Researcher: The target is a DUF4258 domain-containing protein from Actinomycetes, possibly a single domain of it: MWHHLCYGFEVKIVRTTHFQQEQAADEITESEIALAWMRPELERESQDHPGAVVRTATVPDGSRVTVVGRSSSETLIFITTWRH

The starting binder is a nanobody, numbered sequentially along its chain: EVQLVESGGGLVQPGGSLRLSCAASGRSVSNLIIGWFRQAPGQEREFVALIIPSDGYPDYSDSAKGRFTISRDNAKNTVYLQMNSLKPEDTGVYFCAAWLEDGELSLYWGQGTQVTVSS

This is the structural model for those sequences.
């Protein structure tokens, strides 16, 4: 029983094989993915992936990065990503 | 093991100020992407401010710009949110969150600290 030592909560992040391939192809850094997910400038429901959201943000080099993810209380599944 | 502990919340009048602290352990805050988010009852969690390690420039939501300042104190391993000119709509539970790489990738959330802006 360790509830008072871990008051916060952790959301595990799972990247699909497709996400990893697209991330590598567009040379998208972990920081850029985090920025798009944590402070999106645009957010909408995905039409192609039921239950997923599409989040887009401008990253420090001025380009825009989009991340598509599906959340539950304990897991965040990253489905695809691209640089604009 | 990373832990994030928020503090500094409280009851304040409109126009007042508060400074929130997010004390980290297990990892240096200089190497983390750390942000502040808030949630009012019945509302979705909302981005407030974010600081990244590479260039150190912070990002703010439109509602926070000009009133809030996020900063990092590496010696205390703590991230602060200085909130000025507080409004009733700033009321909510404020969480810090960090993007973690510790064998596995995760997004870790602190327990939250309550901020209430009311006359």
């Amino acid at each position: 029983m360790w509830h008072h030592l871990c008051y916060g909560f952790e959301v595990k992040i799972v990247r699909t094989t497709h996400f990893q391939q697209e991330q590598a192809a567009d040379e998208i850094t972990e920081s850029e993915i985090a920025l798009a997910w944590m402070r999106p400038e645009l957010e909408r429901e995905s039409q192609d992936h039921p239950g997923a959201v599409v989040r887009t943000a401008t990253v420090p080099d001025g380009s825009r990065v989009t991340v598509v993810g599906r959340s539950s209380s304990e897991t965040l599944i990253f489905i695809t990503t691209w640089r604009h | 093991e990373v832990q994030l502990v928020e503090s500094g919340g409280g009851l304040v009048q409109p126009g007042g100020s508060l400074r929130l602290s997010c004390a980290a352990s297990g990892r240096s805050v200089s190497n983390l992407i750390i942000g502040w988010f808030r949630q009012a009852p019945g509302q979705e969690r909302e981005f407030v401010a974010l600081i990244i390690p590479s260039d150190g420039y912070p990002d703010y939501s439109d509602s926070a710009k000009g009133r809030f300042t996020i900063s990092r104190d590496n010696a205390k391993n703590t991230v602060y949110l200085q909130m000025n000119s507080l409004k009733p709509e700033d009321t909510g539970v404020y969480f810090c969150a960090a993007w973690l790489e510790d064998g596995e990738l995760s997004l870790y959330w602190g327990q939250g600290t309550q901020v209430t802006v009311s006359s």

Where does it sit?

Modeller: All structures and binding changes here are computed, not observed. The nanobody's CDR3 pairs backbone to backbone with the target strand from Phe9 to Ile13. Binder Trp99 lies among target Ile13, Ile33, Ala34, Trp37, Met38 and Phe78. In CDR2, Leu50 touches target Leu35 and Met38, and Asp59 forms a salt bridge with target Arg39.

Researcher: Is binding preserved, improved or reduced following L50F/D59N/S106T/L107Y?

Modeller: Greatly reduced, the model predicts, with no reliable pose. Asn59 lacks the charge for that salt bridge, and larger rings replace two leucines that touched target Met38. Ser106, which hydrogen-bonded to target Glu10, also changes, so the blame cannot be assigned.

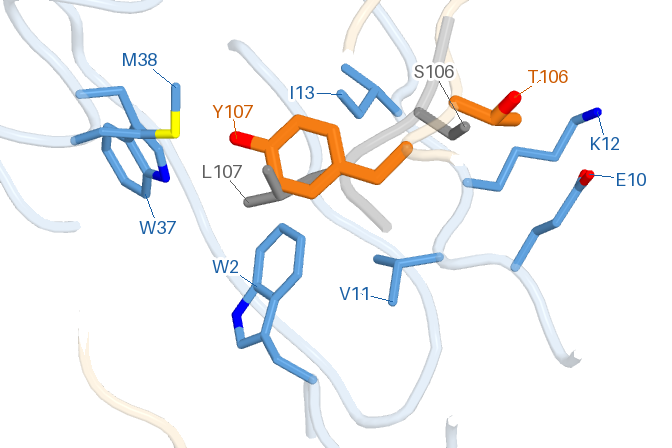
L107Y and S106T near target Glu10, Val11 and Met38, with old side chains gray, new ones orange and target residues blue. Dashes in these pictures mark polar contacts in a single prediction; the text follows the consensus of the predictions, so the two can differ.

Researcher: Does I33V/E101Q make the binder stick better?

Modeller: Yes, predicted binding improves. In CDR1, the smaller Val33 keeps contact with target Ser31 and adds Ala34. In CDR3, Glu101 sat near the like-charged target Glu30, whereas neutral Gln101 rests against it. Either change could be responsible, and both carry forward into the best design so far.

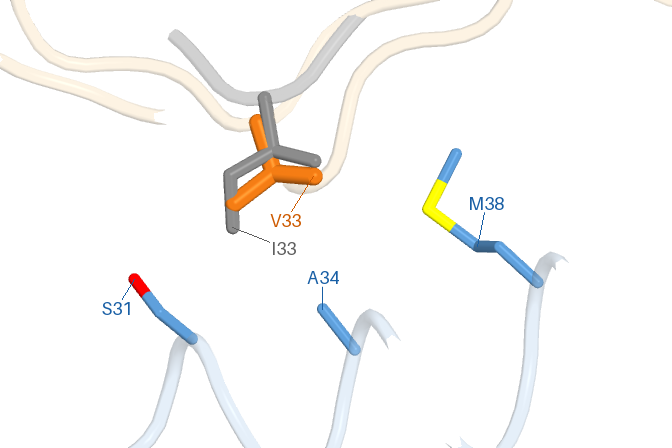
I33V beside target Ser31, Ala34 and Met38.

Researcher: Does D59E/L105E/L107D/Y108M render that design less effective?

Modeller: Yes, far less in the prediction, and no dependable pose emerges. Binder Leu105 and Leu107 paired with the target strand while their side chains covered target Ile13 and Met38. Acids probably suit those greasy surfaces poorly, though the other changes may contribute.

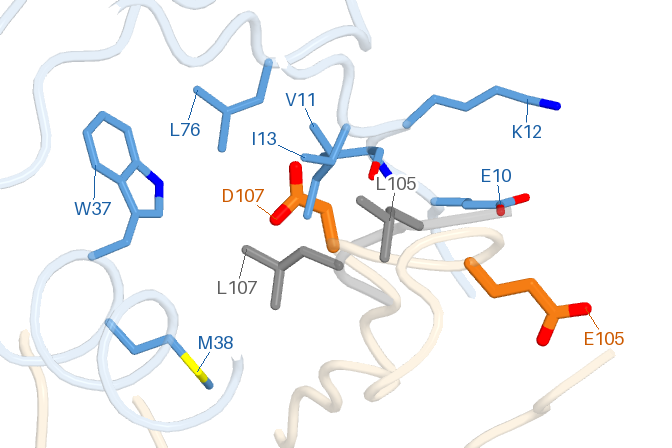
L107D and L105E, laid onto the earlier design's pose, near target Val11, Ile13 and Met38.

Researcher: What happens to binding with L50N/D59N?

Modeller: It is predicted to fall sharply, leaving no convincing placement. In the best design so far, Leu50 lies against target Leu35 and Arg39, and Asp59 pairs with that arginine. The asparagines remove both a hydrophobic surface and a complementary charge.

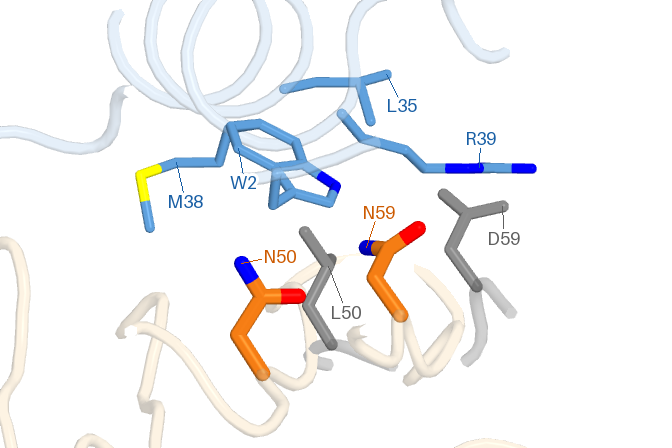
L50N and D59N near target Leu35, Met38 and Arg39.

Researcher: Does V33R/L50F/L105H/Y108W give a tighter hold?

Modeller: No, predicted binding is much worse, and the pose is uncertain. Val33 sat against target Ser31 and Ala34, where a long, charged arginine may not fit. Rings also replace two contacting leucines, and Tyr108 loses the hydroxyl that could bond to target Gly8's backbone. No single cause stands out.

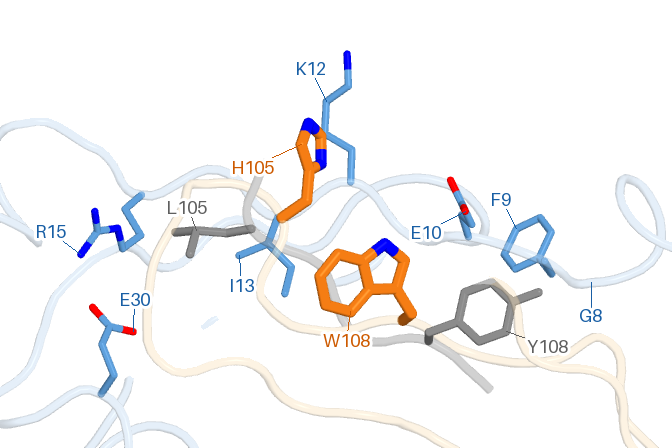
L105H and Y108W near target Gly8, Glu10, Ile13 and Arg15.

Researcher: Does L50F/I52L weaken the binder?

Modeller: Yes, it is predicted to be weaker. Phe50 adds contact with target Met38, but Leu52 only grazes target Leu35, on which Ile52 rested. Elsewhere, binder Glu104 loses its salt bridge to target Lys12, and Gln111 its hydrogen bond to target Tyr7. The larger ring may shift how the binder sits.

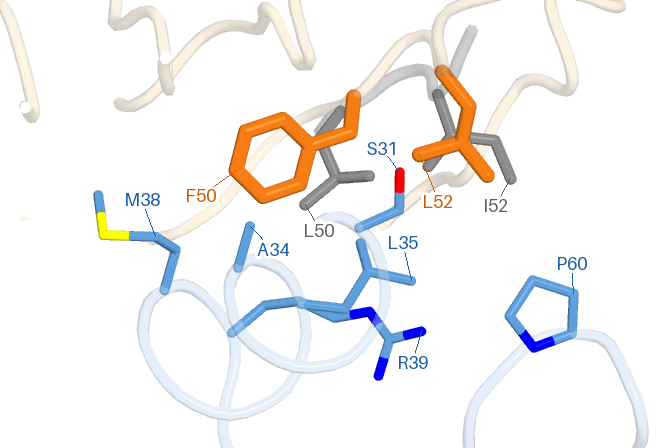
L50F and I52L near target Leu35, Met38, Arg39 and Pro60.

Researcher: How does binding respond to I52V/L107R?

Modeller: The model predicts a steep drop and finds no settled pose. Val52 offers target Leu35 less surface, and Arg107 brings charge to where leucine covered target Met38. Every replacement of Leu107 so far accompanies a lost pose, which suggests the leucine matters.

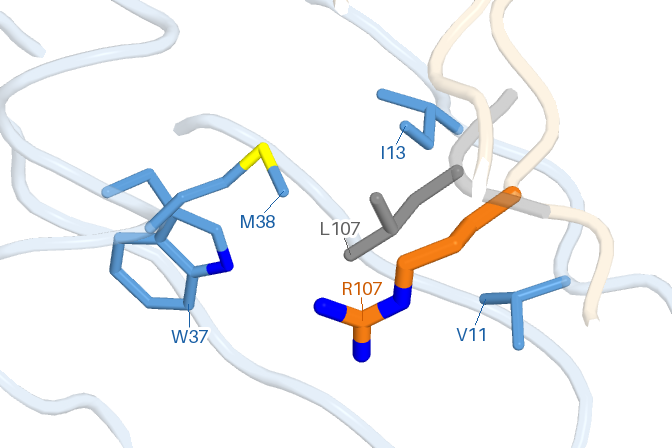
L107R near target Val11, Ile13, Trp37 and Met38.

Researcher: Does D59Q/Y108W help it stick?

Modeller: No, predicted binding is worse. Gln59 merely brushes target Arg39, without the salt bridge. Trp108 keeps contact with target Glu10 but gives up Gly8 and Phe9, including the backbone hydrogen bond.

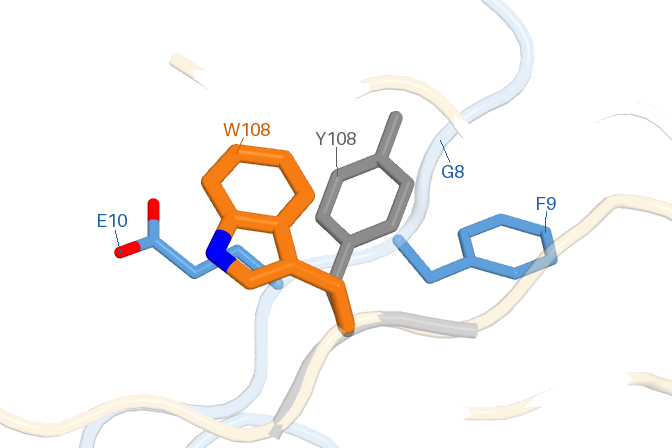
Y108W beside target Gly8, Phe9 and Glu10.

Researcher: Is the binder less effective with D59L/S106D?

Modeller: Yes, much less by prediction, with no trustworthy pose. Leu59 cannot form a salt bridge with target Arg39. Asp106 puts an acid where serine hydrogen-bonded to target Glu10, so repulsion is plausible too.

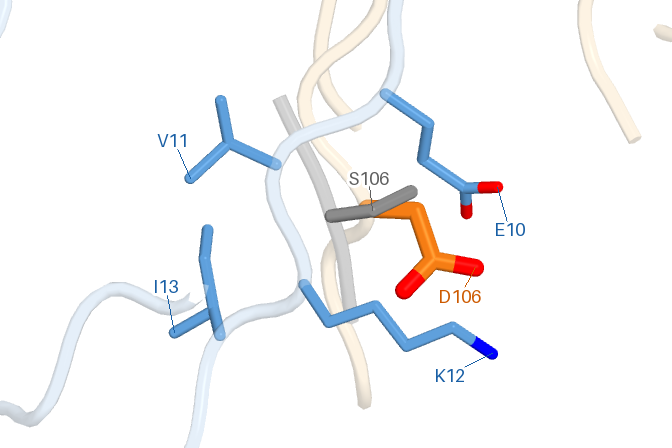
S106D, laid onto the earlier design's pose, near target Glu10, Val11 and Lys12.

Researcher: Is binding kept, raised or lowered by L105F/Y108E?

Modeller: Lowered greatly in the model, which cannot place the binder reliably. Phe105 may be too bulky where leucine met target Ile13 and Arg15, and Glu108 brings negative charge to a position touching target Glu10.

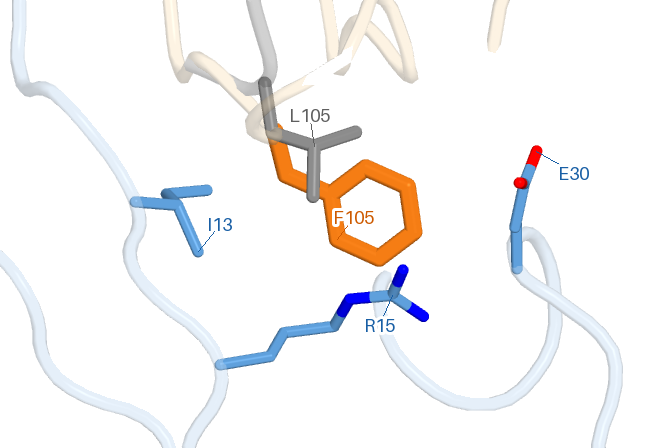
L105F near target Ile13, Arg15 and Glu30.

Researcher: Does I52R/Y108R strengthen the grip?

Modeller: No, predicted binding stays roughly where it was. Arg52 keeps target Leu35 and reaches Pro60. Arg108 loses the bond to target Gly8 but still touches Phe9 and Glu10. Both positions apparently tolerate arginine, though the changes are not kept.

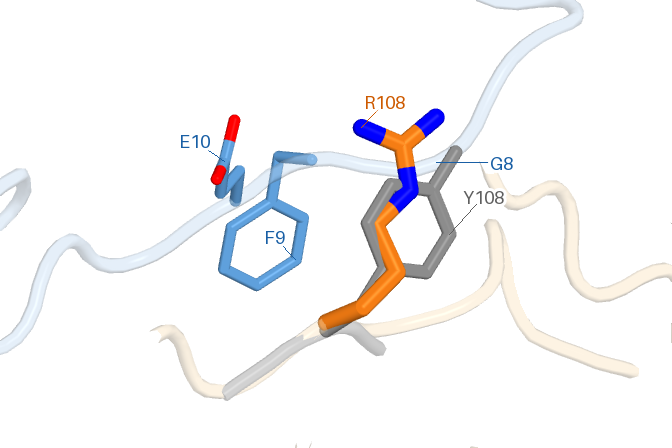
Y108R beside target Gly8, Phe9 and Glu10.

Researcher: Does I52L/E104Q make it a poorer binder?

Modeller: No, it is predicted to be about equally effective, and is not adopted. Leu52 maintains contact with target Leu35, which makes Phe50 the likelier culprit in L50F/I52L. Gln104 gives up the salt bridge to target Lys12, perhaps offset by new hydrogen bonds from binder Gln101 to target Ser31 and binder Tyr108 to target Glu10.

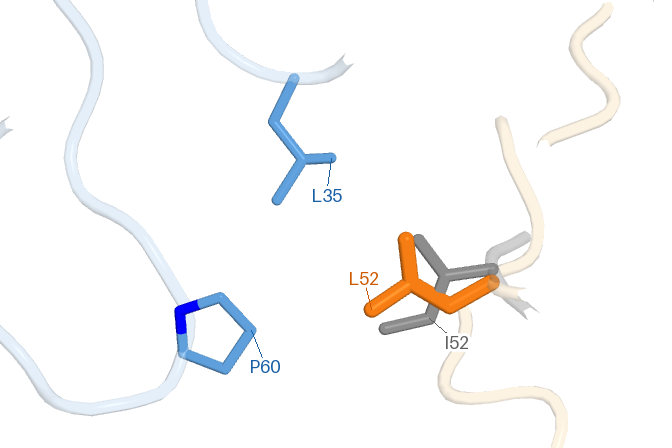
I52L beside target Leu35 and Pro60.

Researcher: Which way does binding go with D59K/Y108I?

Modeller: Far down, as modelled. Lys59 reverses the charge that paired with target Arg39 and touches Leu35 instead. Ile108 retains only target Glu10, and binder Ile52 leaves target Leu35. The lost salt bridge is a likely contributor.

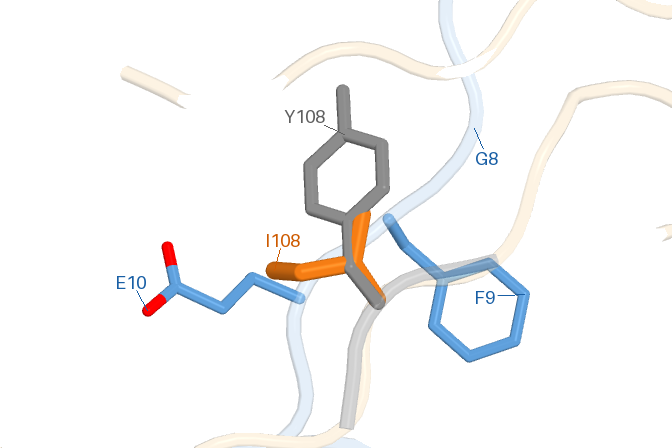
Y108I beside target Gly8, Phe9 and Glu10.

Researcher: Does D55S/W99F/Q101R/S106K improve its hold?

Modeller: No, predicted binding is far worse, despite new salt bridges from Arg101 to target Glu30 and Lys106 to target Glu10. Arg101 also approaches the positive target Arg15, and binder Leu105 loses its backbone bond to target Ile13. Disturbed strand pairing may outweigh the gains. Phe99 keeps most of tryptophan's contacts, and position 55 has no steady ones.

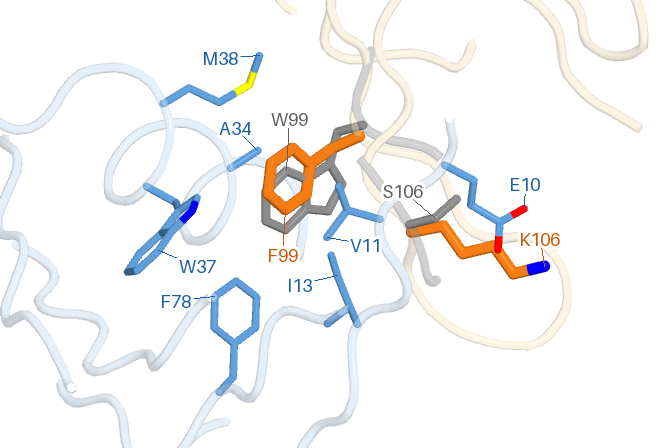
W99F and S106K near target Glu10, Ile13, Trp37, Met38 and Phe78.

Researcher: Does P53M/W99F reduce its effectiveness?

Modeller: No, the prediction is that it binds better, and both changes carry forward. Phe99 keeps target Ile13, Ala34, Met38 and Phe78 while letting go of Ile33 and Trp37, and binder Val33 now reaches target Met38. In CDR2, Pro53 only skimmed target Ser31, and Met53 makes no lasting contact. A smaller ring may seat better, or removing proline may relax the loop.

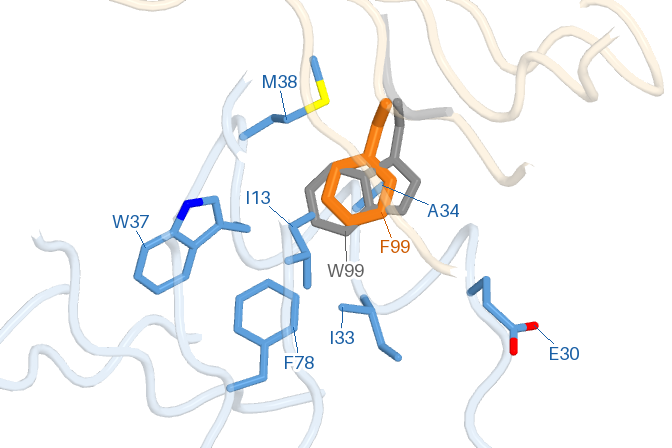
W99F among target Ile13, Ala34, Trp37, Met38 and Phe78.

Researcher: Is binding preserved, improved or reduced following L32Y/S54D/D55S/Q101E?

Modeller: Improved, the model predicts, so this variant becomes the best design so far. In CDR1, Tyr32 touches target Glu30 as leucine did. Positions 54 and 55 have no steady target contact before or after, and the restored Glu101 has none either. The contacts do not explain the gain.

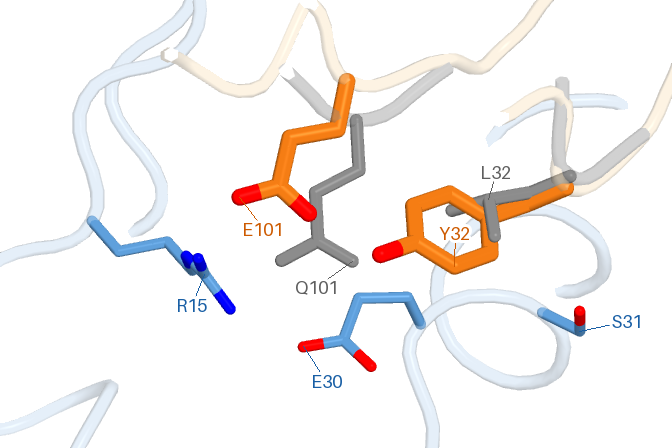
L32Y and Q101E near target Arg15, Glu30 and Ser31.

Researcher: Which design is best overall?

Modeller: That one, carrying L32Y/I33V/P53M/S54D/D55S/W99F relative to the start. It is predicted to bind far better, with a confidently modelled interface: EVQLVESGGGLVQPGGSLRLSCAASGRSVSNYVIGWFRQAPGQEREFVALIIMDSGYPDYSDSAKGRFTISRDNAKNTVYLQMNSLKPEDTGVYFCAAFLEDGELSLYWGQGTQVTVSS

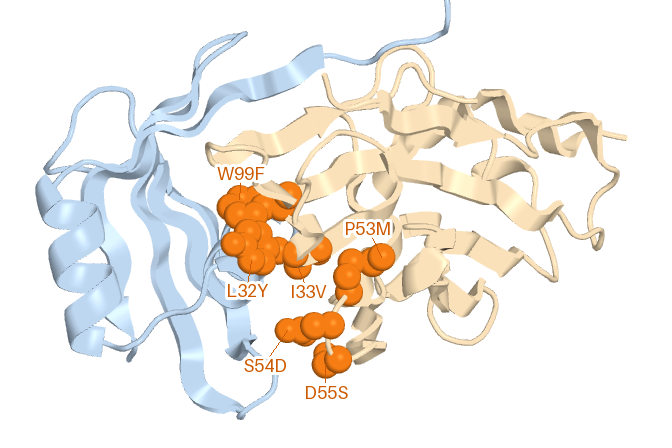
The whole final complex, target pale blue and binder pale orange, with side chains that differ from the start as orange spheres.

Researcher: What does this target want from a binder?

Modeller: The predictions favor backbone pairing with target Phe9, Val11 and Ile13 through binder Trp109, Leu107 and Leu105, with Ser106 hydrogen-bonding to target Glu10. They favor an aromatic residue at binder position 99 against target Ile13, Ala34, Met38 and Phe78, flanked by compact hydrophobic Val33. Binder Leu50 belongs against target Leu35, and Asp59 opposite target Arg39. Binder positions 52, 104 and 108 allow some latitude.

They argue against replacing Asp59, placing charges or rings at 105 and 107, using a ring or polar residue at 50, bringing acids beside target Glu10, and adding salt bridges at the expense of strand pairing. Because every variant combines changes, each of these preferences is an inference.